Researcher: The target is an AraC-type arabinose-binding/dimerisation domain-containing protein from metagenomes, possibly just one domain of it.

Target sequence: MKPFRSFARFQIRWKEALGRPECPYLYRWTFLFFGYSIRLHHWLKSDDRRCFHDHSSSLISIILRGHYINVTPTGRHHVKAGSIWRAKAESRHYLDIPKGGAWTLLFFGRPYRKWCFWVDGHRRMRPLKYFHKYGIIQDENYQ

Starting nanobody, numbered sequentially along the chain: EVQLVESGGGVVQPGGSLRLSCVASRIIFSETWMAWYRQTPGNQRDWLATISDDGDTVYADSVKGRFTVSRDNAKNTVYLQMNSLRPEDTALYYCRDFFGNYWGQGTLVTVSS

Predicted starting complex, target first:
């Protein structure tokens, strides 16, 4: 668990590109306050679709524009603008983002656990070891 | 544009130690994974180590036990502590935003008697 420094009671992170600068998979705006965060995401490409992942805190997601498929162990769930869903940190999923992308507003609680990928449906693997073992895949590179 | 500036290279005798630094700017460093690579003339860059935003680390077998990567998010800096240096560690050392395609200019390490 990363400590949130005392002088950083508020942080604003303006539009950051995750992934390659010329081909990001996500743009993100972040407001951090006392370990909590509110994040605006402009999704351009899917999550890593090889394995489900979980989270470091519980979250609420509001779809503002577009649509995507939330893939969980129980199935594939089409989610469109106006939808609200929440997940416990331990919930497993990945997002399948169609062309055209999606905008989401996310509310995260304070991190209280380390998030992992779920390999073989039951084995947790920390993200760094996962990518070291299996490589990094972006949506357009899944064949 | 992301900027990565390596420093701390120099000439050292076999068995010696050096600490390299890489200062990053124009990124959200505390959420960025950082990696070290090295390159010898005529060869591709070799991956050495990666440190996640959470401080998890992985190392190439060739440097495991001798090199340690660490980070200081307050200074937007990642470090590579290199111990028990050998002549084959002579190379140009680069830091990288692990998921990005940005590299620094590199810092030269020479290990020779």
């Amino acid at each position: 668990m990363k400590p949130f420094r005392s002088f950083a009671r508020f942080q604003i992170r303006w539009k950051e590109a995750l992934g390659r600068p010329e081909c990001p998979y996500l743009y993100r705006w972040t407001f951090l306050f006392f370990g909590y965060s509110i994040r605006l995401h402009h999704w351009l490409k899917s999550d890593d679709r090889r394995c489900f992942h979980d989270h470091s805190s519980s979250l609420i997601s509001i779809i503002l524009r577009g649509h995507y498929i939330n893939v969980t162990p129980t199935g594939r769930h089409h989610v469109k603008a106006g939808s609200i869903w929440r997940a416990k940190a331990e919930s497993r999923h990945y997002l399948d983002i169609p062309k055209g992308g999606a905008w989401t507003l996310l509310f995260f609680g304070r991190p209280y656990r380390k998030w992992c990928f779920w390999v073989d449906g039951h084995r947790r693997m920390r993200p760094l070891k996962y990518f070291h073992k299996y490589g990094i895949i972006q949506d357009e590179n899944y064949q | 544009e992301v900027q990565l500036v390596e420093s701390g290279g120099g000439v050292v005798q076999p068995g010696g130690s050096l600490r390299l630094s890489c200062v990053a700017s124009r990124i959200i460093f505390s959420e960025t994974w950082m990696a070290w690579y090295r390159q010898t003339p005529g060869n591709q860059r070799d991956w050495l180590a990666t440190i996640s935003d959470d401080g998890d680390t992985v190392y190439a077998d060739s440097v495991k036990g001798r090199f340690t990567v660490s980070r200081d998010n307050a200074k937007n800096t990642v470090y590579l502590q290199m111990n028990s240096l050998r002549p084959e560690d002579t190379a140009l050392y680069y830091c990288r935003d692990f998921f990005g395609n940005y590299w620094g200019q590199g810092t030269l390490v020479t290990v020779s008697s």

Modeller: All structures and binding effects here are inferred by computation, not observed in experiments.

Researcher: What does Thr57→His do in the binder's CDR2?

Modeller: The calculation is indifferent to it, so the starting design remains the running best. Threonine and histidine both only graze the target's Leu128, which suggests a peripheral position. Elsewhere, binder Asn101 gains a hydrogen bond to the backbone of target Pro21, with no evident benefit.

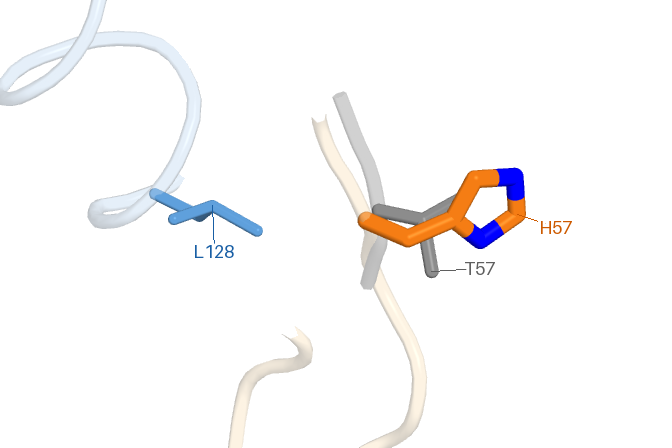
Thr57→His beside target Leu128, with the old side chain gray, the new one orange and target residues blue. Each close-up shows one of several predicted models, with close polar atoms joined by dashes; the description keeps to bonds found in a majority of the models.

Researcher: What about Ser30→Thr + Trp33→Tyr in CDR1, together with Val58→Leu in CDR2?

Modeller: This candidate is favored by the calculation and becomes the running best. Tyr33 rests against the target's helical Pro127, Leu128 and Phe131, as tryptophan did. Leu58 keeps valine's contacts with target Leu128 and His132, and Thr30 brushes target Arg13 and Glu16, where serine had no steady partner.

The pose shifts, bringing binder Phe98 onto target Phe131 and breaking binder Glu31's salt bridge with target Arg39. The hydrophobic surfaces may fit better, but this candidate cannot separate the edits.

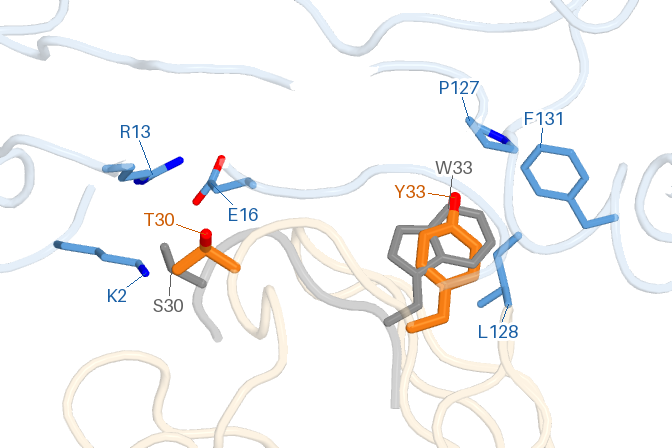
Trp33→Tyr and Ser30→Thr, with target Arg13, Glu16, Pro127, Leu128 and Phe131.

Researcher: And Asp53→Asn in CDR2?

Modeller: The calculation favors it, and it carries forward. The edit removes a negative charge while preserving shape, but neither residue steadily touches the target, and binder Tyr33 loses contact with target Pro127. The contacts don't explain the gain.

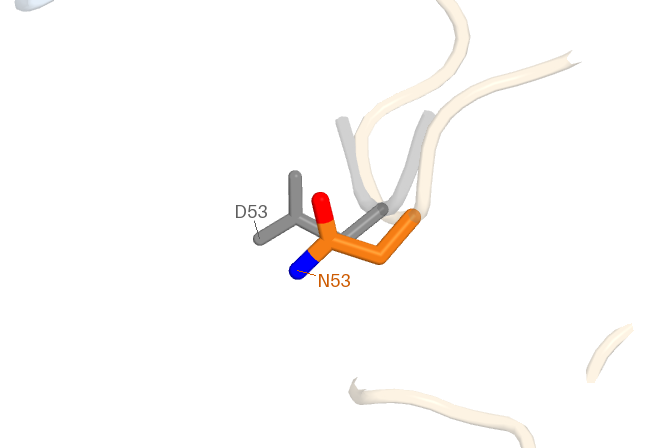
Asp53→Asn, with no target residue near enough to draw.

Researcher: How does Glu31→Leu + Tyr33→Trp in CDR1 fare?

Modeller: It is strongly disfavored. In the running best, Glu31 forms salt bridges with Arg13 and Arg28 on the target's strands, despite the like charge of target Glu16 nearby. Leucine cannot pair with those charges and instead lies against target Arg39. Trp33 regains target Pro127, but the pose shifts and binder Thr50 loses its hydrogen bond and packing with target His132. The missing salt bridges are a plausible cause, though either edit could contribute.

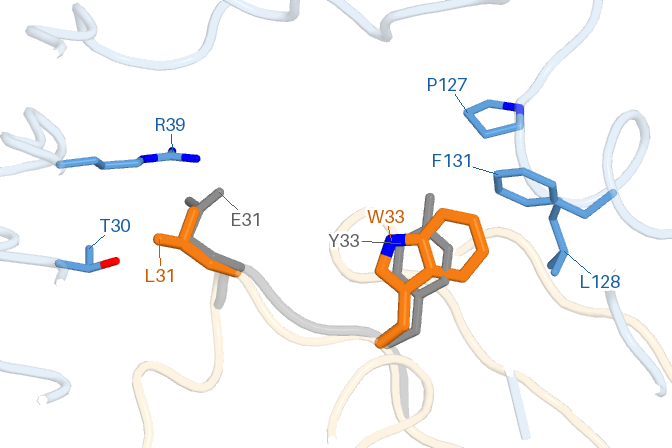
Tyr33→Trp and Glu31→Leu, with the old binder laid onto the new pose, near target Thr30, Arg39, Pro127, Leu128 and Phe131.

Researcher: Take Glu31→Gln + Thr50→Gln + Asp56→Arg, spanning CDR1 and CDR2.

Modeller: The calculation heavily disfavors this combination and cannot place the binder reliably. Before the edits, Glu31 pairs with its target arginines, Thr50 sits against target Leu128 and His132, and Asp56 forms salt bridges with target Lys114 and Arg126. Neutralizing one acid and reversing the other probably spoils the charge match, although the longer residue at 50 may also matter.

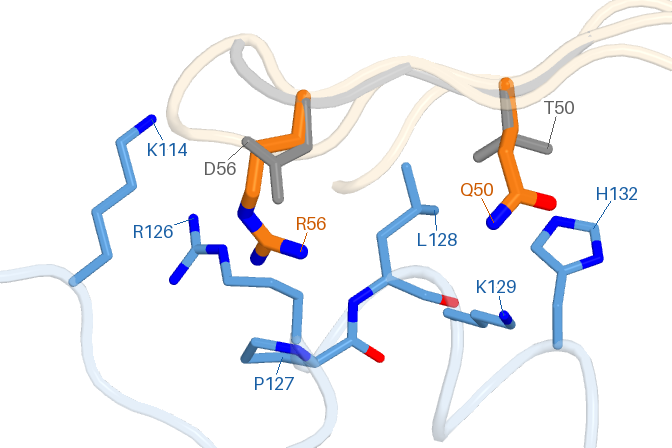
Thr50→Gln and Asp56→Arg laid onto the earlier pose, near target Lys114, Arg126, Leu128 and His132.

Researcher: What happens with Asp54→Arg alone, in CDR2?

Modeller: It is disfavored by a wide margin. Aspartate forms a salt bridge with Arg126 in a target loop, whereas arginine only skims that residue and target Ser56. Binder Asp56 also loses its packing against target Leu128. A long, positive side chain facing another arginine probably causes repulsion and unsettles its neighbors.

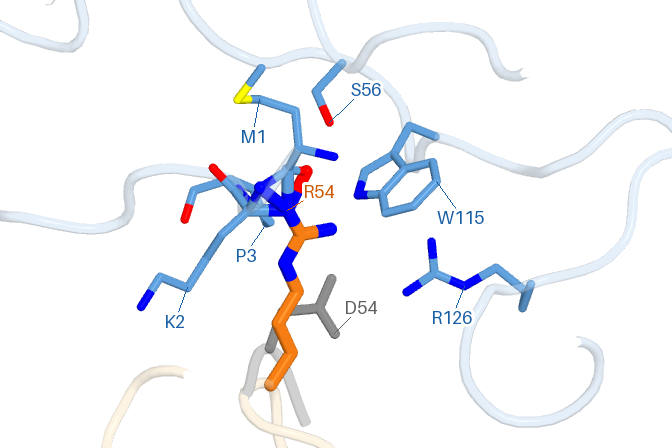
Asp54→Arg, with target Ser56, Trp115 and Arg126.

Researcher: And Tyr33→Trp by itself?

Modeller: The calculation disfavors it. The larger ring adds target Pro127 to tyrosine's contacts with Leu128 and Phe131, so touching more of the target is not necessarily better. This isolates a preference for tyrosine in the running best, though the contacts don't reveal why.

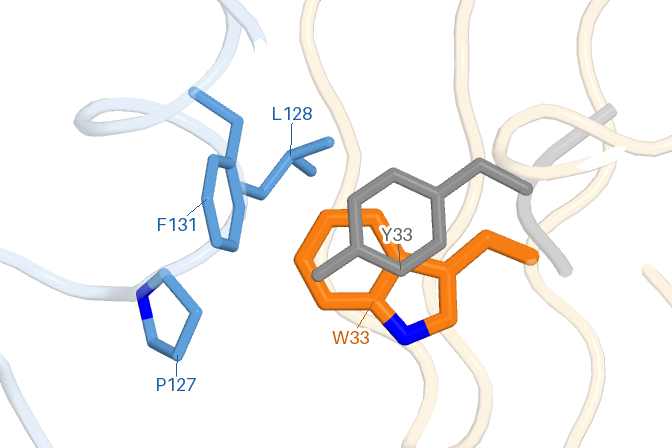
Tyr33→Trp against target Pro127, Leu128 and Phe131.

Researcher: What about Tyr33→Leu + Phe99→Tyr, the latter in CDR3?

Modeller: That pair is disfavored. Leu33 keeps target Leu128 but no longer reaches Phe131. Tyr99 also gives up Phe131, while retaining target Ile136, touching Gly19 and making a backbone hydrogen bond with Gln138. Both edits withdraw a ring from the same target phenylalanine, and the new contacts apparently don't compensate.

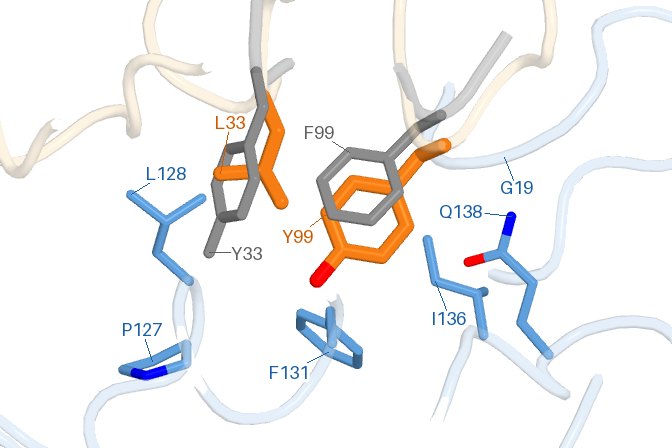
Phe99→Tyr and Tyr33→Leu, with target Gly19, Leu128, Phe131, Ile136 and Gln138.

Researcher: How does Asp54→Gln + Gly100→Arg compare?

Modeller: Favored by the calculation, it becomes the running best. Gln54 trades the salt bridge with target Arg126 for hydrogen bonds to Arg126 and Gln143, and lies against the latter. In CDR3, Gly100 hardly reaches target Pro21. Arginine rests along that proline, hydrogen-bonds to the backbone of target Ala17 and forms a salt bridge with target Asp139.

Binder Glu31 also gains a hydrogen bond to target Asn141, and binder Phe99 reaches Asp139, while binder Tyr102 leaves Pro21. Both edits plausibly help engage the target's C-terminal loop, but neither is isolated. Position 54 evidently can do without a negative charge in this setting.

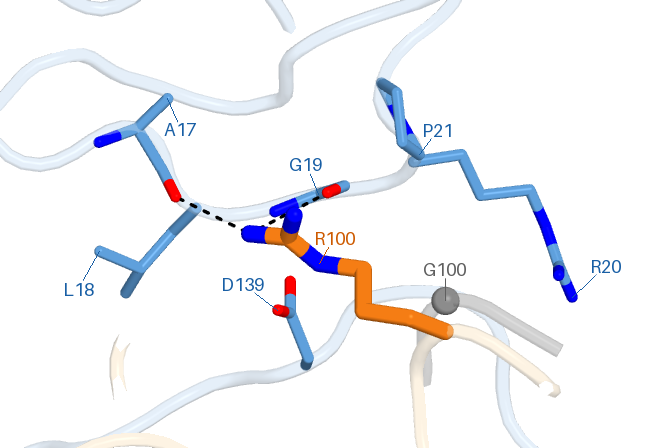
Gly100→Arg, with target Ala17, Pro21 and Asp139.

Researcher: Consider Phe29→Tyr + Tyr33→Ser in CDR1.

Modeller: The calculation disfavors this candidate. Phe29 has no steady target contact, while tyrosine meets target Gln11 and Arg13 and makes a backbone hydrogen bond with Glu16. Serine at 33, however, loses target Phe131 and scarcely reaches Leu128. The pose shifts, and binder Glu31 loses its salt bridge to target Arg13. Those losses may outweigh the gains along the strands.

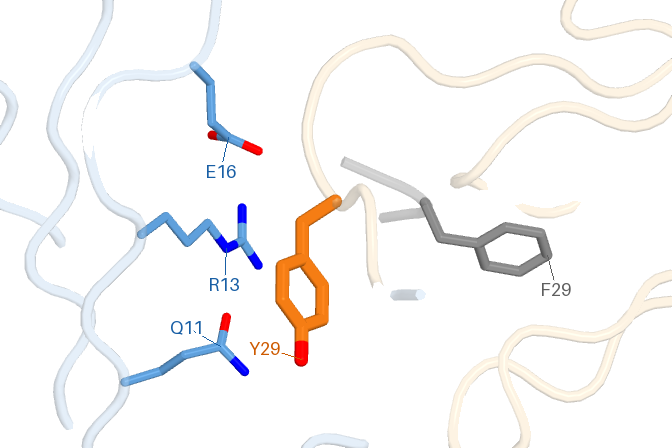
Phe29→Tyr, with the old binder laid onto the new pose, near target Gln11, Arg13 and Glu16.

Researcher: What of Tyr33→Trp + Thr50→Ser + Asp56→Arg?

Modeller: It is sharply disfavored, and no dependable binding arrangement emerges. All the original residues touch target Leu128, so the edits converge on one patch. Tryptophan at 33 is already disfavored alone, and arginine at 56 replaces a salt-bridge partner of target Arg126 with a like charge. Repulsion is plausible, but blame cannot be apportioned.

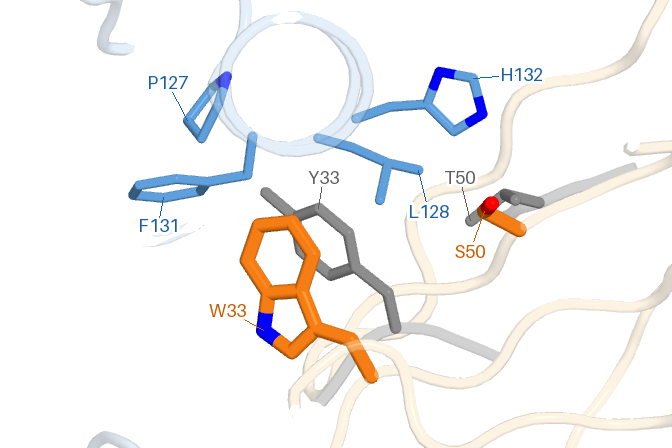
Tyr33→Trp and Thr50→Ser, with target Pro127, Leu128, Phe131 and His132.

Researcher: And Asn53→Thr + Phe99→Ile?

Modeller: The calculation strongly disfavors the pair. Thr53 loses asparagine's faint contact with target Asn141. Ile99 keeps target Phe131 but lacks phenylalanine's reach to Ile136 and Asp139. Binder Glu31's hydrogen bond to Asn141 goes too, as do binder Gln54's hydrogen bond to target Arg126 and its packing against Gln143. Together, the edits seem to loosen the hold on the C-terminal loop.

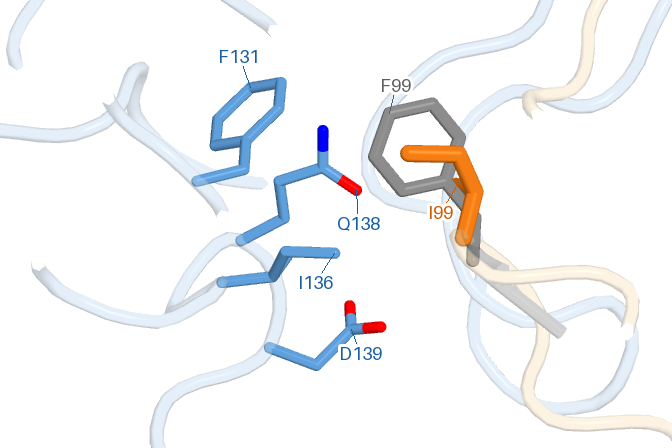
Phe99→Ile, with target Phe131, Ile136 and Asp139.

Researcher: How about Leu58→Ser + Phe99→Asn?

Modeller: This is heavily disfavored, leaving the binder's placement uncertain. Leu58 covers target Leu128 and His132, while Phe99 covers target Phe131, Ile136 and Asp139. Smaller polar side chains probably leave too much of this largely hydrophobic surface uncovered.

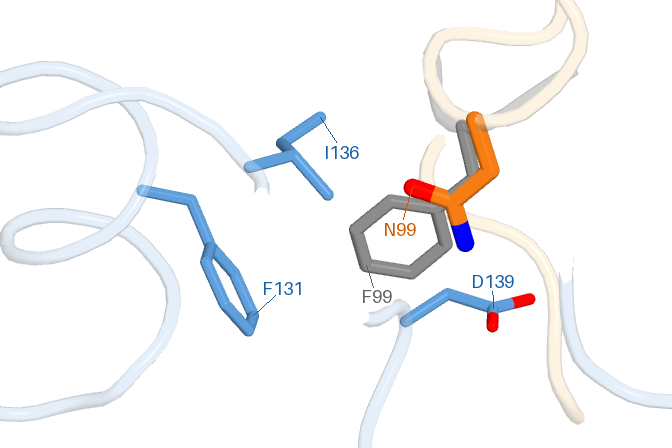
Phe99→Asn laid onto the earlier pose, near target Phe131, Ile136 and Asp139.

Researcher: What does Glu31→Ala + Leu58→Val give?

Modeller: A candidate the calculation disfavors by a large margin. Alanine has no steady target contact, forfeiting glutamate's links to Arg13, Arg28 and Asn141. The shorter Val58 keeps target Leu128 but loses His132, and binder Arg100's salt bridge with target Asp139 also disappears. Removing the like charge beside target Glu16 apparently cannot offset all this.

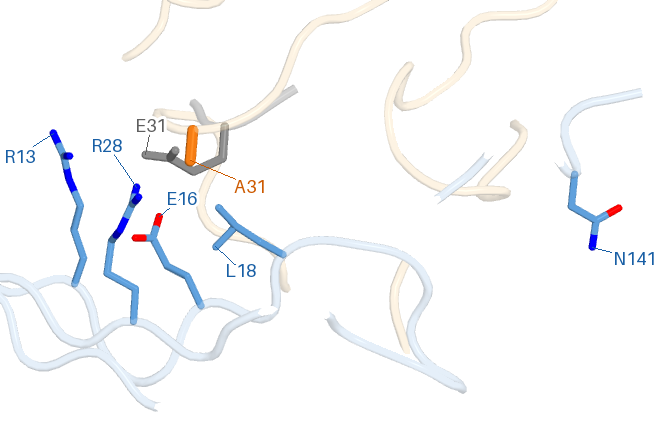
Glu31→Ala, with target Arg13, Glu16, Arg28 and Asn141.

Researcher: And Tyr33→Phe + Thr50→Ser + Asp56→Asn?

Modeller: Although each edit is conservative, the set is strongly disfavored. Phe33 keeps tyrosine's contacts and adds target Pro127, and Ser50 preserves threonine's, including the hydrogen bond to target His132. Asn56 loses the salt bridge and only brushes target Arg126 and Leu128. Packing against target Asp139 and Gln143 is lost elsewhere. The missing charge is the most visible suspect, but the lost hydroxyl at 33 or methyl at 50 could contribute.

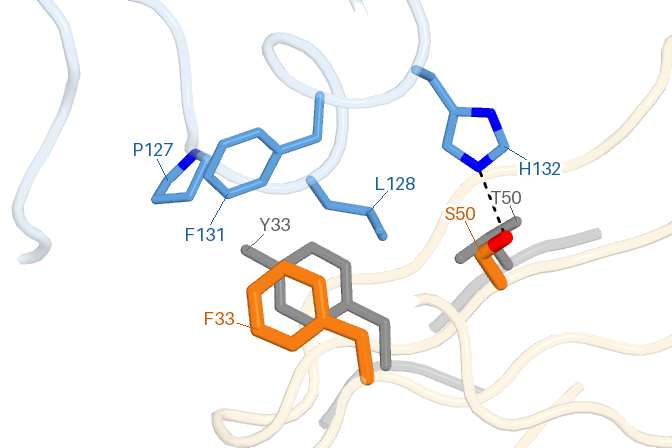
Tyr33→Phe and Thr50→Ser, with target Pro127, Leu128, Phe131 and His132.

Researcher: What about Ile28→Pro in CDR1?

Modeller: The calculation disfavors it. Both residues lie against target Glu16, so the visible changes are remote. Binder Tyr102 regains target Pro21, but binder Glu31, Gln54 and Phe99 lose their respective hydrogen bond to target Asn141 and packing against Gln143 and Asp139. Proline's constrained backbone may alter how CDR1, and with it the binder, sits.

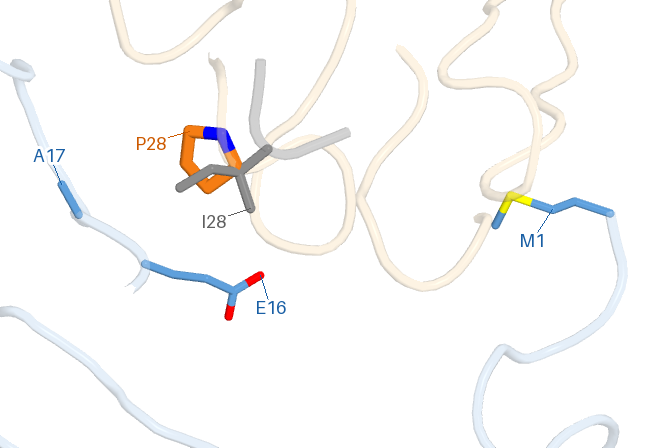
Ile28→Pro, with target Glu16 and Ala17.

Researcher: Which design comes out best overall?

Modeller: The one carrying Ser30→Thr + Trp33→Tyr + Asp53→Asn + Asp54→Gln + Val58→Leu + Gly100→Arg. The calculation favors it greatly over the start, and its interface is predicted with confidence.

Final sequence: EVQLVESGGGVVQPGGSLRLSCVASRIIFTETYMAWYRQTPGNQRDWLATISNQGDTLYADSVKGRFTVSRDNAKNTVYLQMNSLRPEDTALYYCRDFFRNYWGQGTLVTVSS

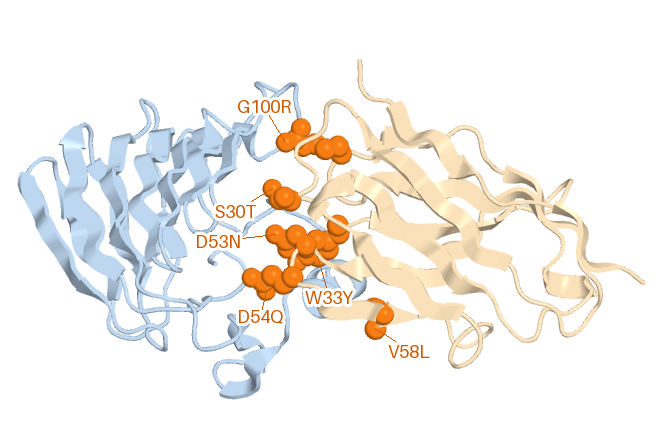
The whole final complex, with the target pale blue, the binder pale orange and side chains that differ from the start as orange spheres.

Researcher: What does this target want from a binder?

Modeller: The predictions favor hydrophobic and aromatic cover over target Leu128, Phe131, His132 and Ile136. The binder supplies it through Tyr33, Leu58, Phe98, Phe99 and framework Trp47, with the small hydroxyl-bearing Thr50 and Ser52 alongside.

Around that patch, they favor complementary charges: binder Glu31 facing target Arg13 and Arg28, Asp56 facing Arg126, and Arg100 reaching Asp139. Neutral, polar Gln54 links target Arg126 and Gln143, and asparagine is preferred to aspartate at binder position 53 for no visible reason.

On single-edit evidence, the predictions argue against tryptophan at 33, arginine at 54 and proline at 28. From combined edits, and so less certainly, they argue against removing the acids at 31 and 56, shrinking 33 or 58, and replacing phenylalanine at 99.